# Side-chain replacements in a nanobody against PilT

The surface this nanobody covers on twitching motility protein PilT centres on a helix bearing both charged and nonpolar side chains. It extends to a glycine-rich loop, nearby strands and both ends of the chain.

Target sequence: MVQILAGEKGVGKTKRLIAMANEASKEAKGCVVFIDDDNSRMYDLHYSVRFVDTPKFIMESPQVFKGFVCGILSQNNDIEKVYIDGLNYIMEKINNSEFTEFICQLNDISKETETDFTMIISRKQEELPSEIHPYIIS

Starting nanobody: EVQLQASGGGLVQPGGSLRLSCAASGIIVSKVIMSWYRQAPGKQREVVATITSQGQTYYQDSVEGRFTISRDMAKNTVYLQMNSLKPEDTAVYFCNALTVRKGAKEYWGQGTQVTVSS

Folding the sequences together gives this model.
């Protein structure tokens, strides 16, 4: 499934995502992956969580990022949960229609690979398309 | 069937203290992620403090050192001890429970009002 932590910067989403990843790593039978563009996150993650750093060229478009995620999944069939922060650079470049398509594509990947995605989107819920509101959690 | 009952809010002077309580039923507080949120008028709801099933704690920067999240497993209750309260802490405070098994599932309590004013 796909889930979204939505809200402006500074409302505690990053620490919540880290708490979720650490909790999941304790209960997961497969691999838990945390994707971010800030390496300092590694020090707050449980050692069993695989941290993946994203260089800026991966964050240029949703299609490049989607290909990056598919590459990670193709190398490790044991990945069951993926937690994603650092999408602001992509989100600044796309409109609501492109964002909805991106979420729908990730949802299709989630169903095909049986992988759960949880991601931070640094926008208020009311600023997001209504089509993606069912994916939003706090 | 899951119920979260938040209480302990009130009116206090700046520098005062309050302890919020969240009594849970239908879940076990030591098996889920428990959080306190707050929402001030005209602002987004924000995470204030979190305690994981293993007892790890996380705090919003503005409250770290002043607020303490804890739990009593025998009472199935989570607390937020709020010290050195400031007018900026004025908000409705909510208790939240989150599971991560088979996707995240979230449960909310009703809010309790905290007002800090001279």
């Amino acid at each position: 499934m796909v889930q979204i932590l939505a809200g402006e910067k500074g409302v505690g989403k990053t620490k919540r995502l880290i708490a979720m990843a650490n909790e999941a790593s304790k209960e997961a039978k497969g691999c838990v992956v945390f994707i971010d563009d800030d390496n300092s996150r590694m020090y707050d993650l449980h050692y069993s969580v695989r941290f993946v750093d994203t260089p800026k060229f991966i964050m240029e478009s949703p299609q490049v990022f989607k290909g990056f995620v598919c590459g990670i999944l193709s190398q490790n069939n044991d990945i069951e949960k993926v937690y994603i922060d650092g999408l602001n650079y992509i989100m600044e470049k796309i409109n609501n229609s492109e964002f909805t398509e991106f979420i729908c594509q990730l949802n299709d990947i989630s169903k095909e690979t049986e992988t759960d995605f949880t991601m931070i989107i640094s926008r208020k819920q009311e600023e997001l398309p209504s089509e993606i509101h069912p994916y939003i959690i706090s | 069937e899951v119920q979260l009952q938040a209480s302990g809010g009130g009116l206090v002077q700046p520098g005062g203290s309050l302890r919020l309580s969240c009594a849970a039923s239908g879940i076990i507080v030591s098996k889920v992620i428990m959080s306190w949120y707050r929402q001030a008028p005209g602002k987004q709801r924000e995470v204030v403090a979190t305690i994981t099933s293993q007892g790890q704690t996380y705090y919003q920067d503005s409250v770290e050192g002043r607020f303490t999240i804890s739990r009593d497993m025998a009472k199935n209750t989570v607390y937020l001890q709020m010290n050195s309260l400031k007018p900026e802490d004025t908000a409705v405070y909510f208790c939240n429970a989150l599971t991560v098994r088979k996707g995240a599932k979230e449960y909310w309590g009703q809010g309790t009002q905290v007002t800090v004013s001279s």

Residues are numbered sequentially along each chain, not by an antibody scheme, and CDR1 to CDR3 are the nanobody's variable loops. Every structure and binding outcome here is a computational prediction rather than a measurement. The starting nanobody, which has no reliably predicted position on PilT, is the first running best.

## Design 1: S53R

S53R, in CDR2, ranks lower than the start and is dropped. A small hydroxyl side chain gives way to a long, positive one, but neither version docks convincingly, so contacts cannot explain the difference.

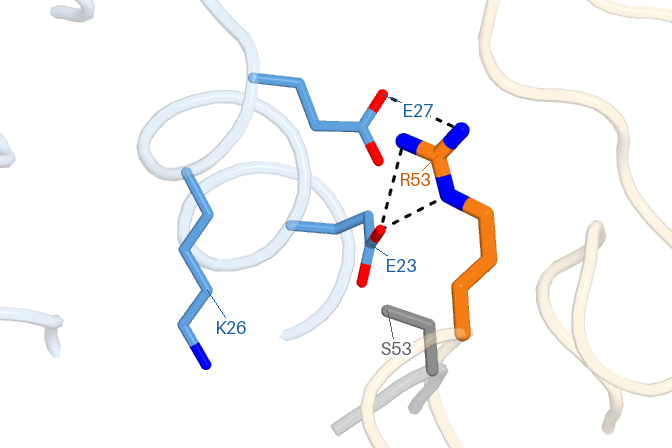
S53R is shown with the old side chain in gray, the new one in orange and target residues E23, K26 and E27 in blue. Only one of the repeated predictions is pictured each time, with dashes for its possible hydrogen bonds; some don't hold up in repeat predictions, and the text doesn't count them.

## Design 2: G103I

With G103I, in CDR3, the modelled interface improves, giving a new running best. The nanobody now takes a defined position, with I103 against target M1. Isoleucine offers a nonpolar surface to the methionine and restricts a backbone that glycine leaves flexible, and either effect may help settle the loop.

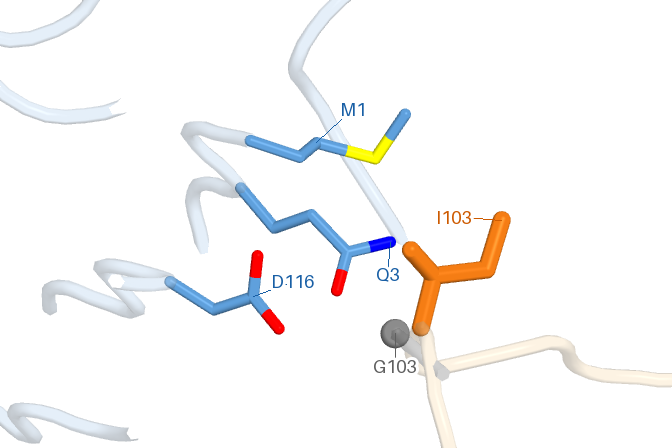
G103I is shown with target residues M1, Q3 and D116.

## Design 3: S53N

S53N underperforms the running best in silico by a wide margin. Binder S53 hydrogen-bonds to E23 on the target helix through both its backbone and its hydroxyl, whereas the asparagine variant has no dependable placement. Asparagine can also form hydrogen bonds, but its extra length probably spoils this close geometry.

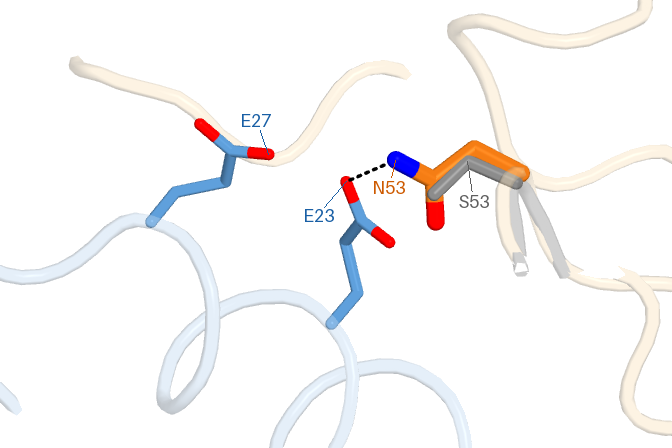
S53N is shown with target residues E23 and E27.

## Design 4: S53Y

S53Y ranks far lower, and serine stays. The arrangement that bonds S53 to target E23 again gives way to an uncertain pose. Tyrosine keeps a hydroxyl but holds it at the end of a large ring. Arginine, asparagine and tyrosine are all bigger than serine, suggesting that size matters here.

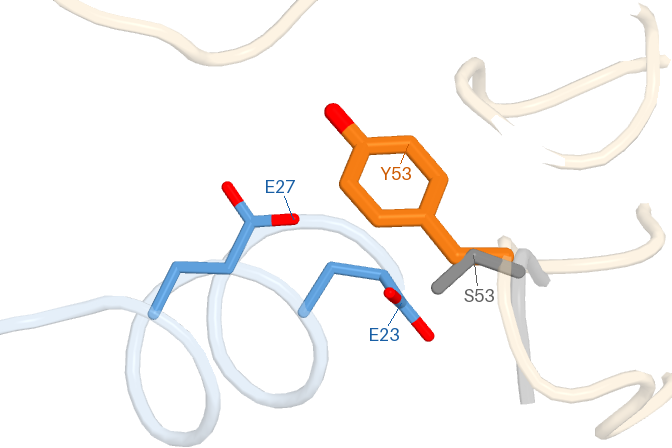
S53Y appears alongside target residues E23 and E27.

## Design 5: T52I

T52I, in CDR2, ranks higher and joins G103I in the running best. Threonine only grazes target A19 and E23, while isoleucine rests against A19, N22 and E23. A larger, nonpolar side chain plausibly fits better over the alanine and the carbon portions of its polar neighbours. Binder V100 also gains a backbone hydrogen bond to target K81, so the benefit may not be wholly local.

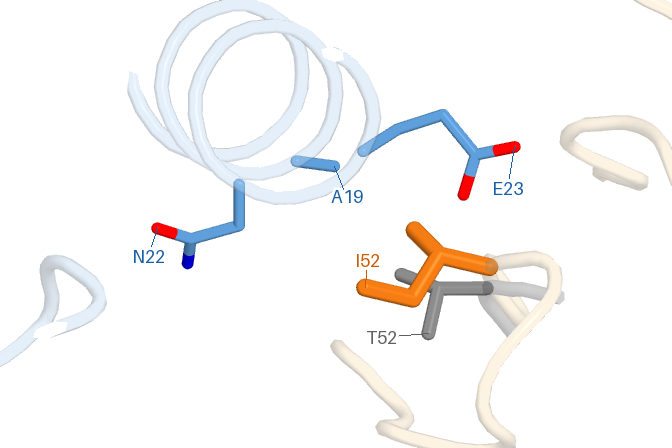
T52I is shown with target residues A19, N22 and E23.

## Design 6: I52H

The modelled interface deteriorates with I52H, so isoleucine stays. Whereas I52 lies on target A19, N22 and E23, histidine meets target C31, with the nanobody docked differently. A flat, polar ring may be a poor match for the original helix patch.

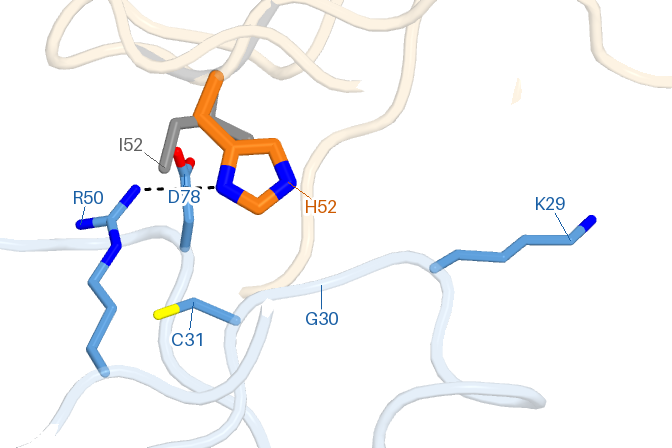
I52H is shown with target residues K29, G30, C31, R50 and D78, with the old binder laid onto the new pose.

## Design 7: I103Y

I103Y underperforms in silico and is set aside. Both side chains contact target M1, so the contacts alone do not explain the drop. A branched aliphatic group may simply fit there better than an aromatic ring.

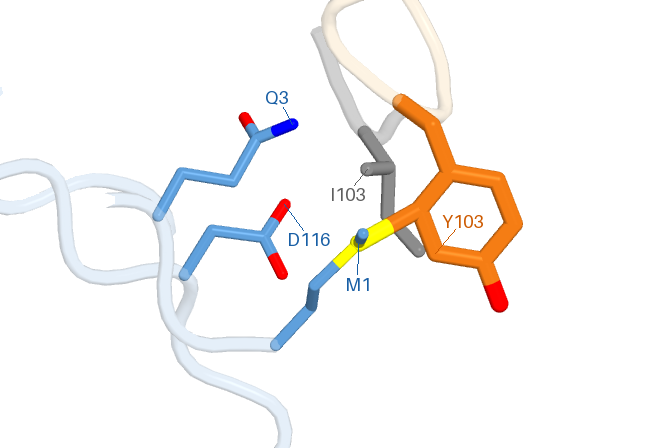
I103Y appears with target residues M1, Q3 and D116.

## Design 8: N96D

N96D, in CDR3, leaves the ranking essentially unchanged, and the running best keeps asparagine. A hydrogen bond to target R16 becomes a salt bridge. Pairing opposite charges is not automatically a gain, perhaps because charged groups pay more to shed their surrounding water.

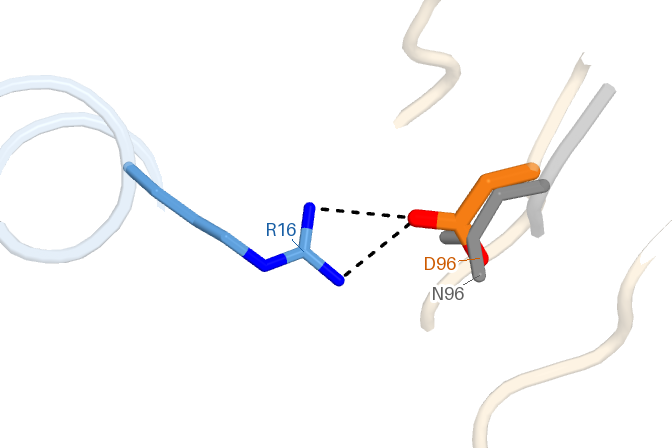
N96D is shown with target residue R16.

## Design 9: Y58N

With Y58N, in CDR2, the modelled interface deteriorates sharply, and tyrosine stays. Y58 covers target A19 and hydrogen-bonds to target N22, while the variant cannot be placed with confidence. Asparagine is polar too, but probably lacks the reach and broad surface to do both jobs.

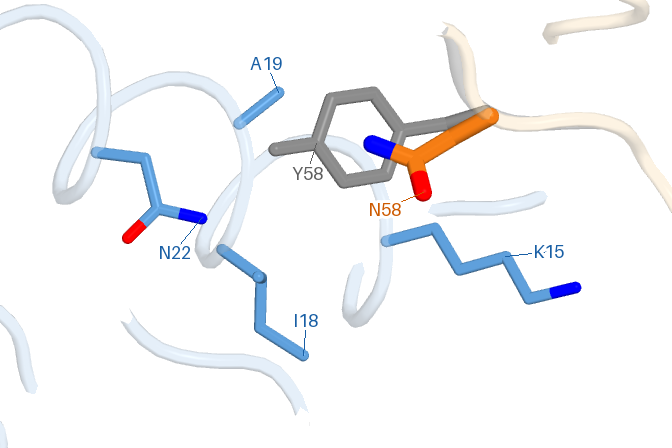
Y58N is shown with target residues K15, I18, A19 and N22, with the variant laid onto the earlier design's pose.

## Design 10: I33N

I33N, in CDR1, ranks about level with the running best and is not carried forward. Isoleucine sits against target M20 and E23, whereas asparagine hydrogen-bonds to the backbone of target P134 and I136 in a different pose. The similar rank therefore does not show that asparagine can do the same job on the helix.

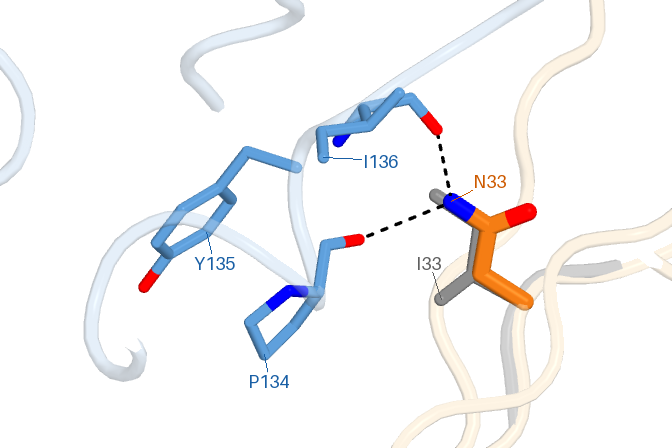
I33N is shown with target residues P134, Y135 and I136, with the old binder laid onto the new pose.

## Design 11: S53N, R101K and A104L

Together, S53N, R101K and A104L rank far lower, and the set is discarded. In the running best, S53 bonds to target E23, while the backbones of binder R101 and A104 bond to target K81 and Q3, respectively. The variant has no reliable pose. S53N alone produces a large drop in design 3 and could be enough here, leaving the effects of the other two unresolved.

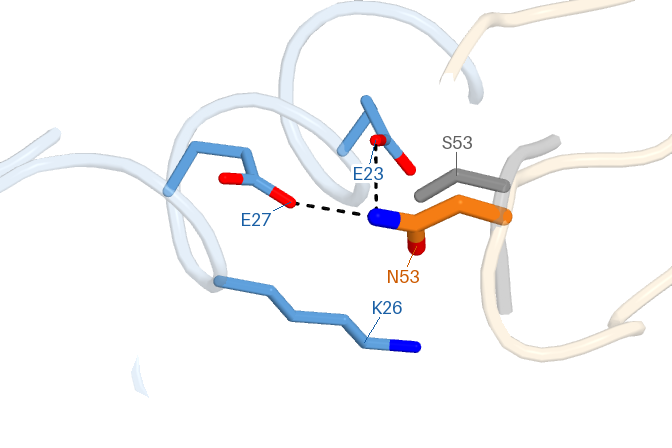
S53N is shown with target residues E23, K26 and E27.

## Design 12: Q54S

Q54S, in CDR2, outperforms the running best in silico and is carried forward. Glutamine and serine both lie against target K26, so no new partner accounts for the gain. One possibility is that the shorter side chain is easier to accommodate beside the helix.

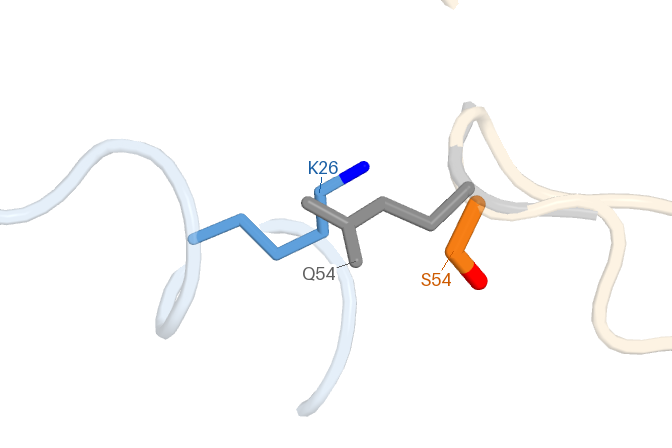
Q54S appears with target residue K26.

## Design 13: I33P

I33P ranks much lower and is dropped. Isoleucine contacts target M20 and E23, but with proline the nanobody finds no convincing position. Proline constrains the backbone and removes its amide hydrogen, which may explain why it fares so much worse than asparagine at this site.

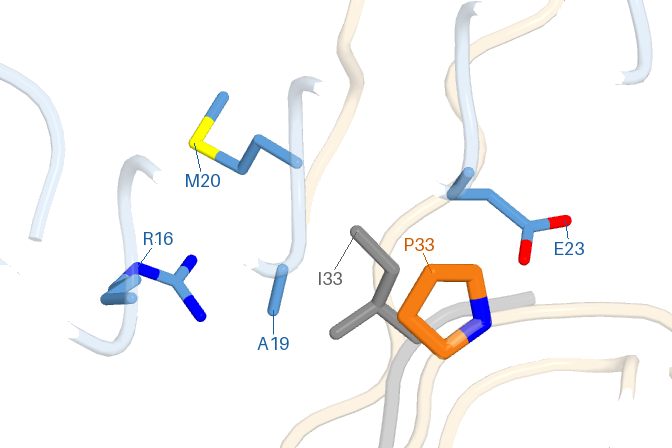
I33P is shown with target residues R16, A19, M20 and E23.

## Design 14: T99S, R101K and K102G

With T99S, R101K and K102G, all in CDR3, the modelled interface improves greatly, and all three enter the running best. Binder position 99 has no persistent target contact before or after. R101 brushes target E27 and K81, and K101 brushes only E27.

The clearest difference is at binder position 102, where lysine has no lasting partner but glycine forms a backbone hydrogen bond to target K81. Glycine may let the loop turn into place while removing a positive charge near that lysine. Because the replacements arrive together, none can be given the credit alone.

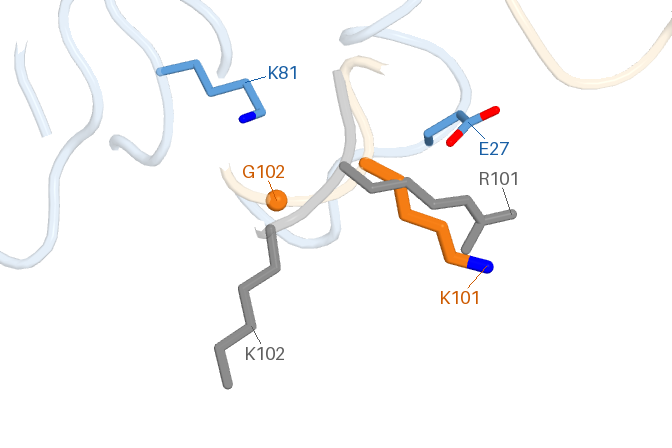
K102G and R101K are shown with target residues E27 and K81.

## Design 15: I52T

I52T ranks lower, so isoleucine remains. Close contact with target A19 and N22 is exchanged for a light touch on A19 and E23. Binder I33 picks up contact with target A19, but binder S35 loses its hydrogen bond to target R16. The result agrees with design 5: the preference for isoleucine survives the intervening loop changes.

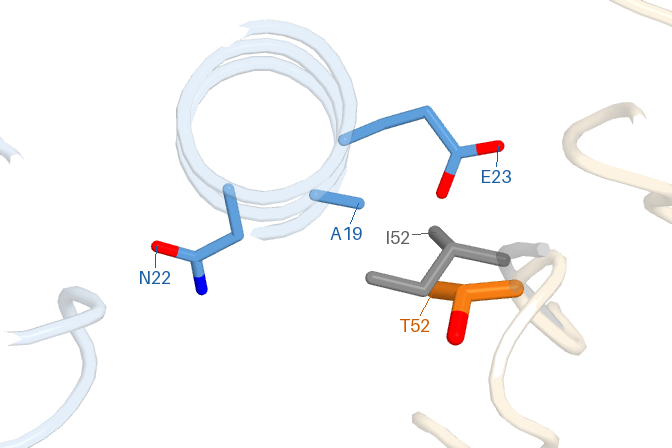
I52T appears with target residues A19, N22 and E23.

## Design 16: A104L

A104L, in CDR3, underperforms in silico and is not kept. Alanine's backbone hydrogen bond to target Q3 gives way to leucine packing against target Q3 and I137. Elsewhere, binder Q60 gains a hydrogen bond to the backbone of target G10, and binder E64 a salt bridge with target K15. However, G102 loses its bond to target K81, and I103 leaves target M1. The added bulk seems to disturb CDR3 more than the new contacts can repay.

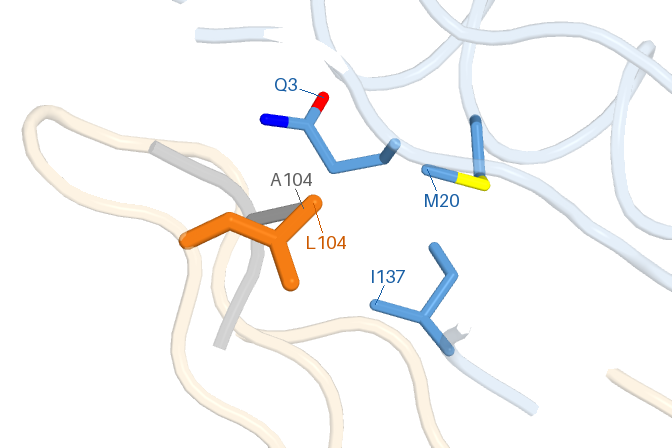
A104L is shown with target residues Q3, M20 and I137.

## Design 17: V100F

The modelled interface deteriorates severely with V100F, in CDR3, and valine stays. Valine nestles against target M20, E23 and A24 while its backbone bonds to target K81. Phenylalanine retains only the M20 and E23 contacts. Binder Q60 gains a bond to the backbone of target G10, but G102 and A104 lose their backbone bonds to target K81 and Q3. The ring is probably too large for this site and displaces the loop.

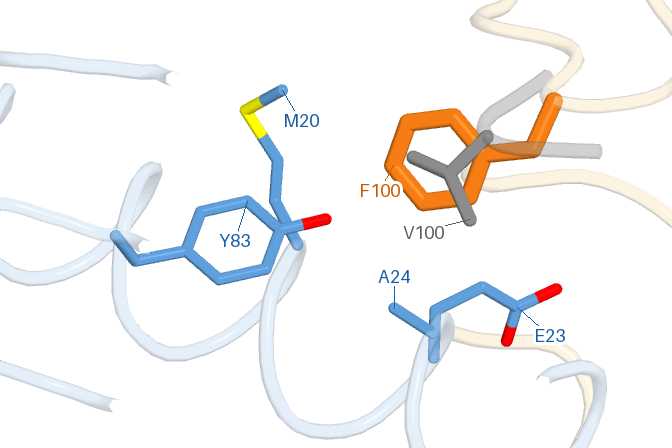
V100F is shown with target residues M20, E23, A24 and Y83.

## The overall best

Design 14 is the overall best, carrying T52I, Q54S, T99S, R101K, K102G and G103I. It ranks far higher than the start, and its interface is predicted with confidence.

Final nanobody: EVQLQASGGGLVQPGGSLRLSCAASGIIVSKVIMSWYRQAPGKQREVVATIISSGQTYYQDSVEGRFTISRDMAKNTVYLQMNSLKPEDTAVYFCNALSVKGIAKEYWGQGTQVTVSS

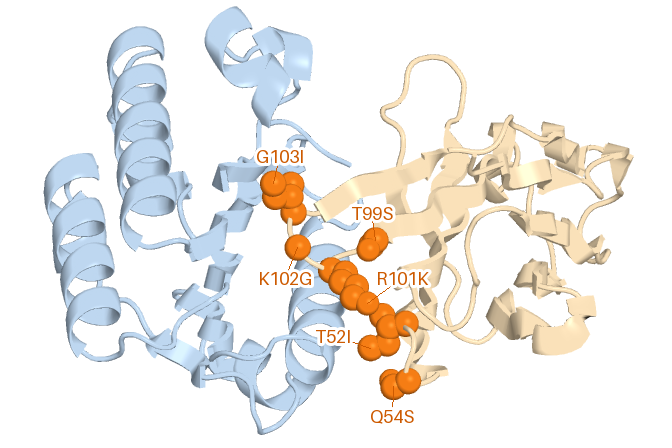
The whole final complex is shown with the target in pale blue, the binder in pale orange and side chains that differ from the start as orange spheres.

## What this target wants from a binder

Along the target helix, the predictions favor isoleucine at binder position 52 and tyrosine at 58, both meeting target A19 and N22. They favor small serines at 53, bonding to target E23, and at 54, beside target K26. Binder I33 and L98 cover target M20.

In CDR3, they favor a compact valine at 100, isoleucine at 103 against target M1, alanine at 104, and S99, K101 and G102 as a set. These appear to let the loop backbone reach target K81 and Q3.

Target R16 is met by binder S35, Y37, N96 and E106, with aspartate at 96 offering no predicted advantage. Binder Q44, E46 and V47 engage the glycine-rich loop, D61 pairs with target K15, and W108 lies against target S138, although these framework positions are untested.

The predictions disfavor extra bulk at binder positions 53, 100 and 104, proline at 33, histidine or threonine at 52, asparagine at 58 and tyrosine at 103. Overall, they favor a close fit to the helix with the CDR3 backbone hydrogen bonds intact.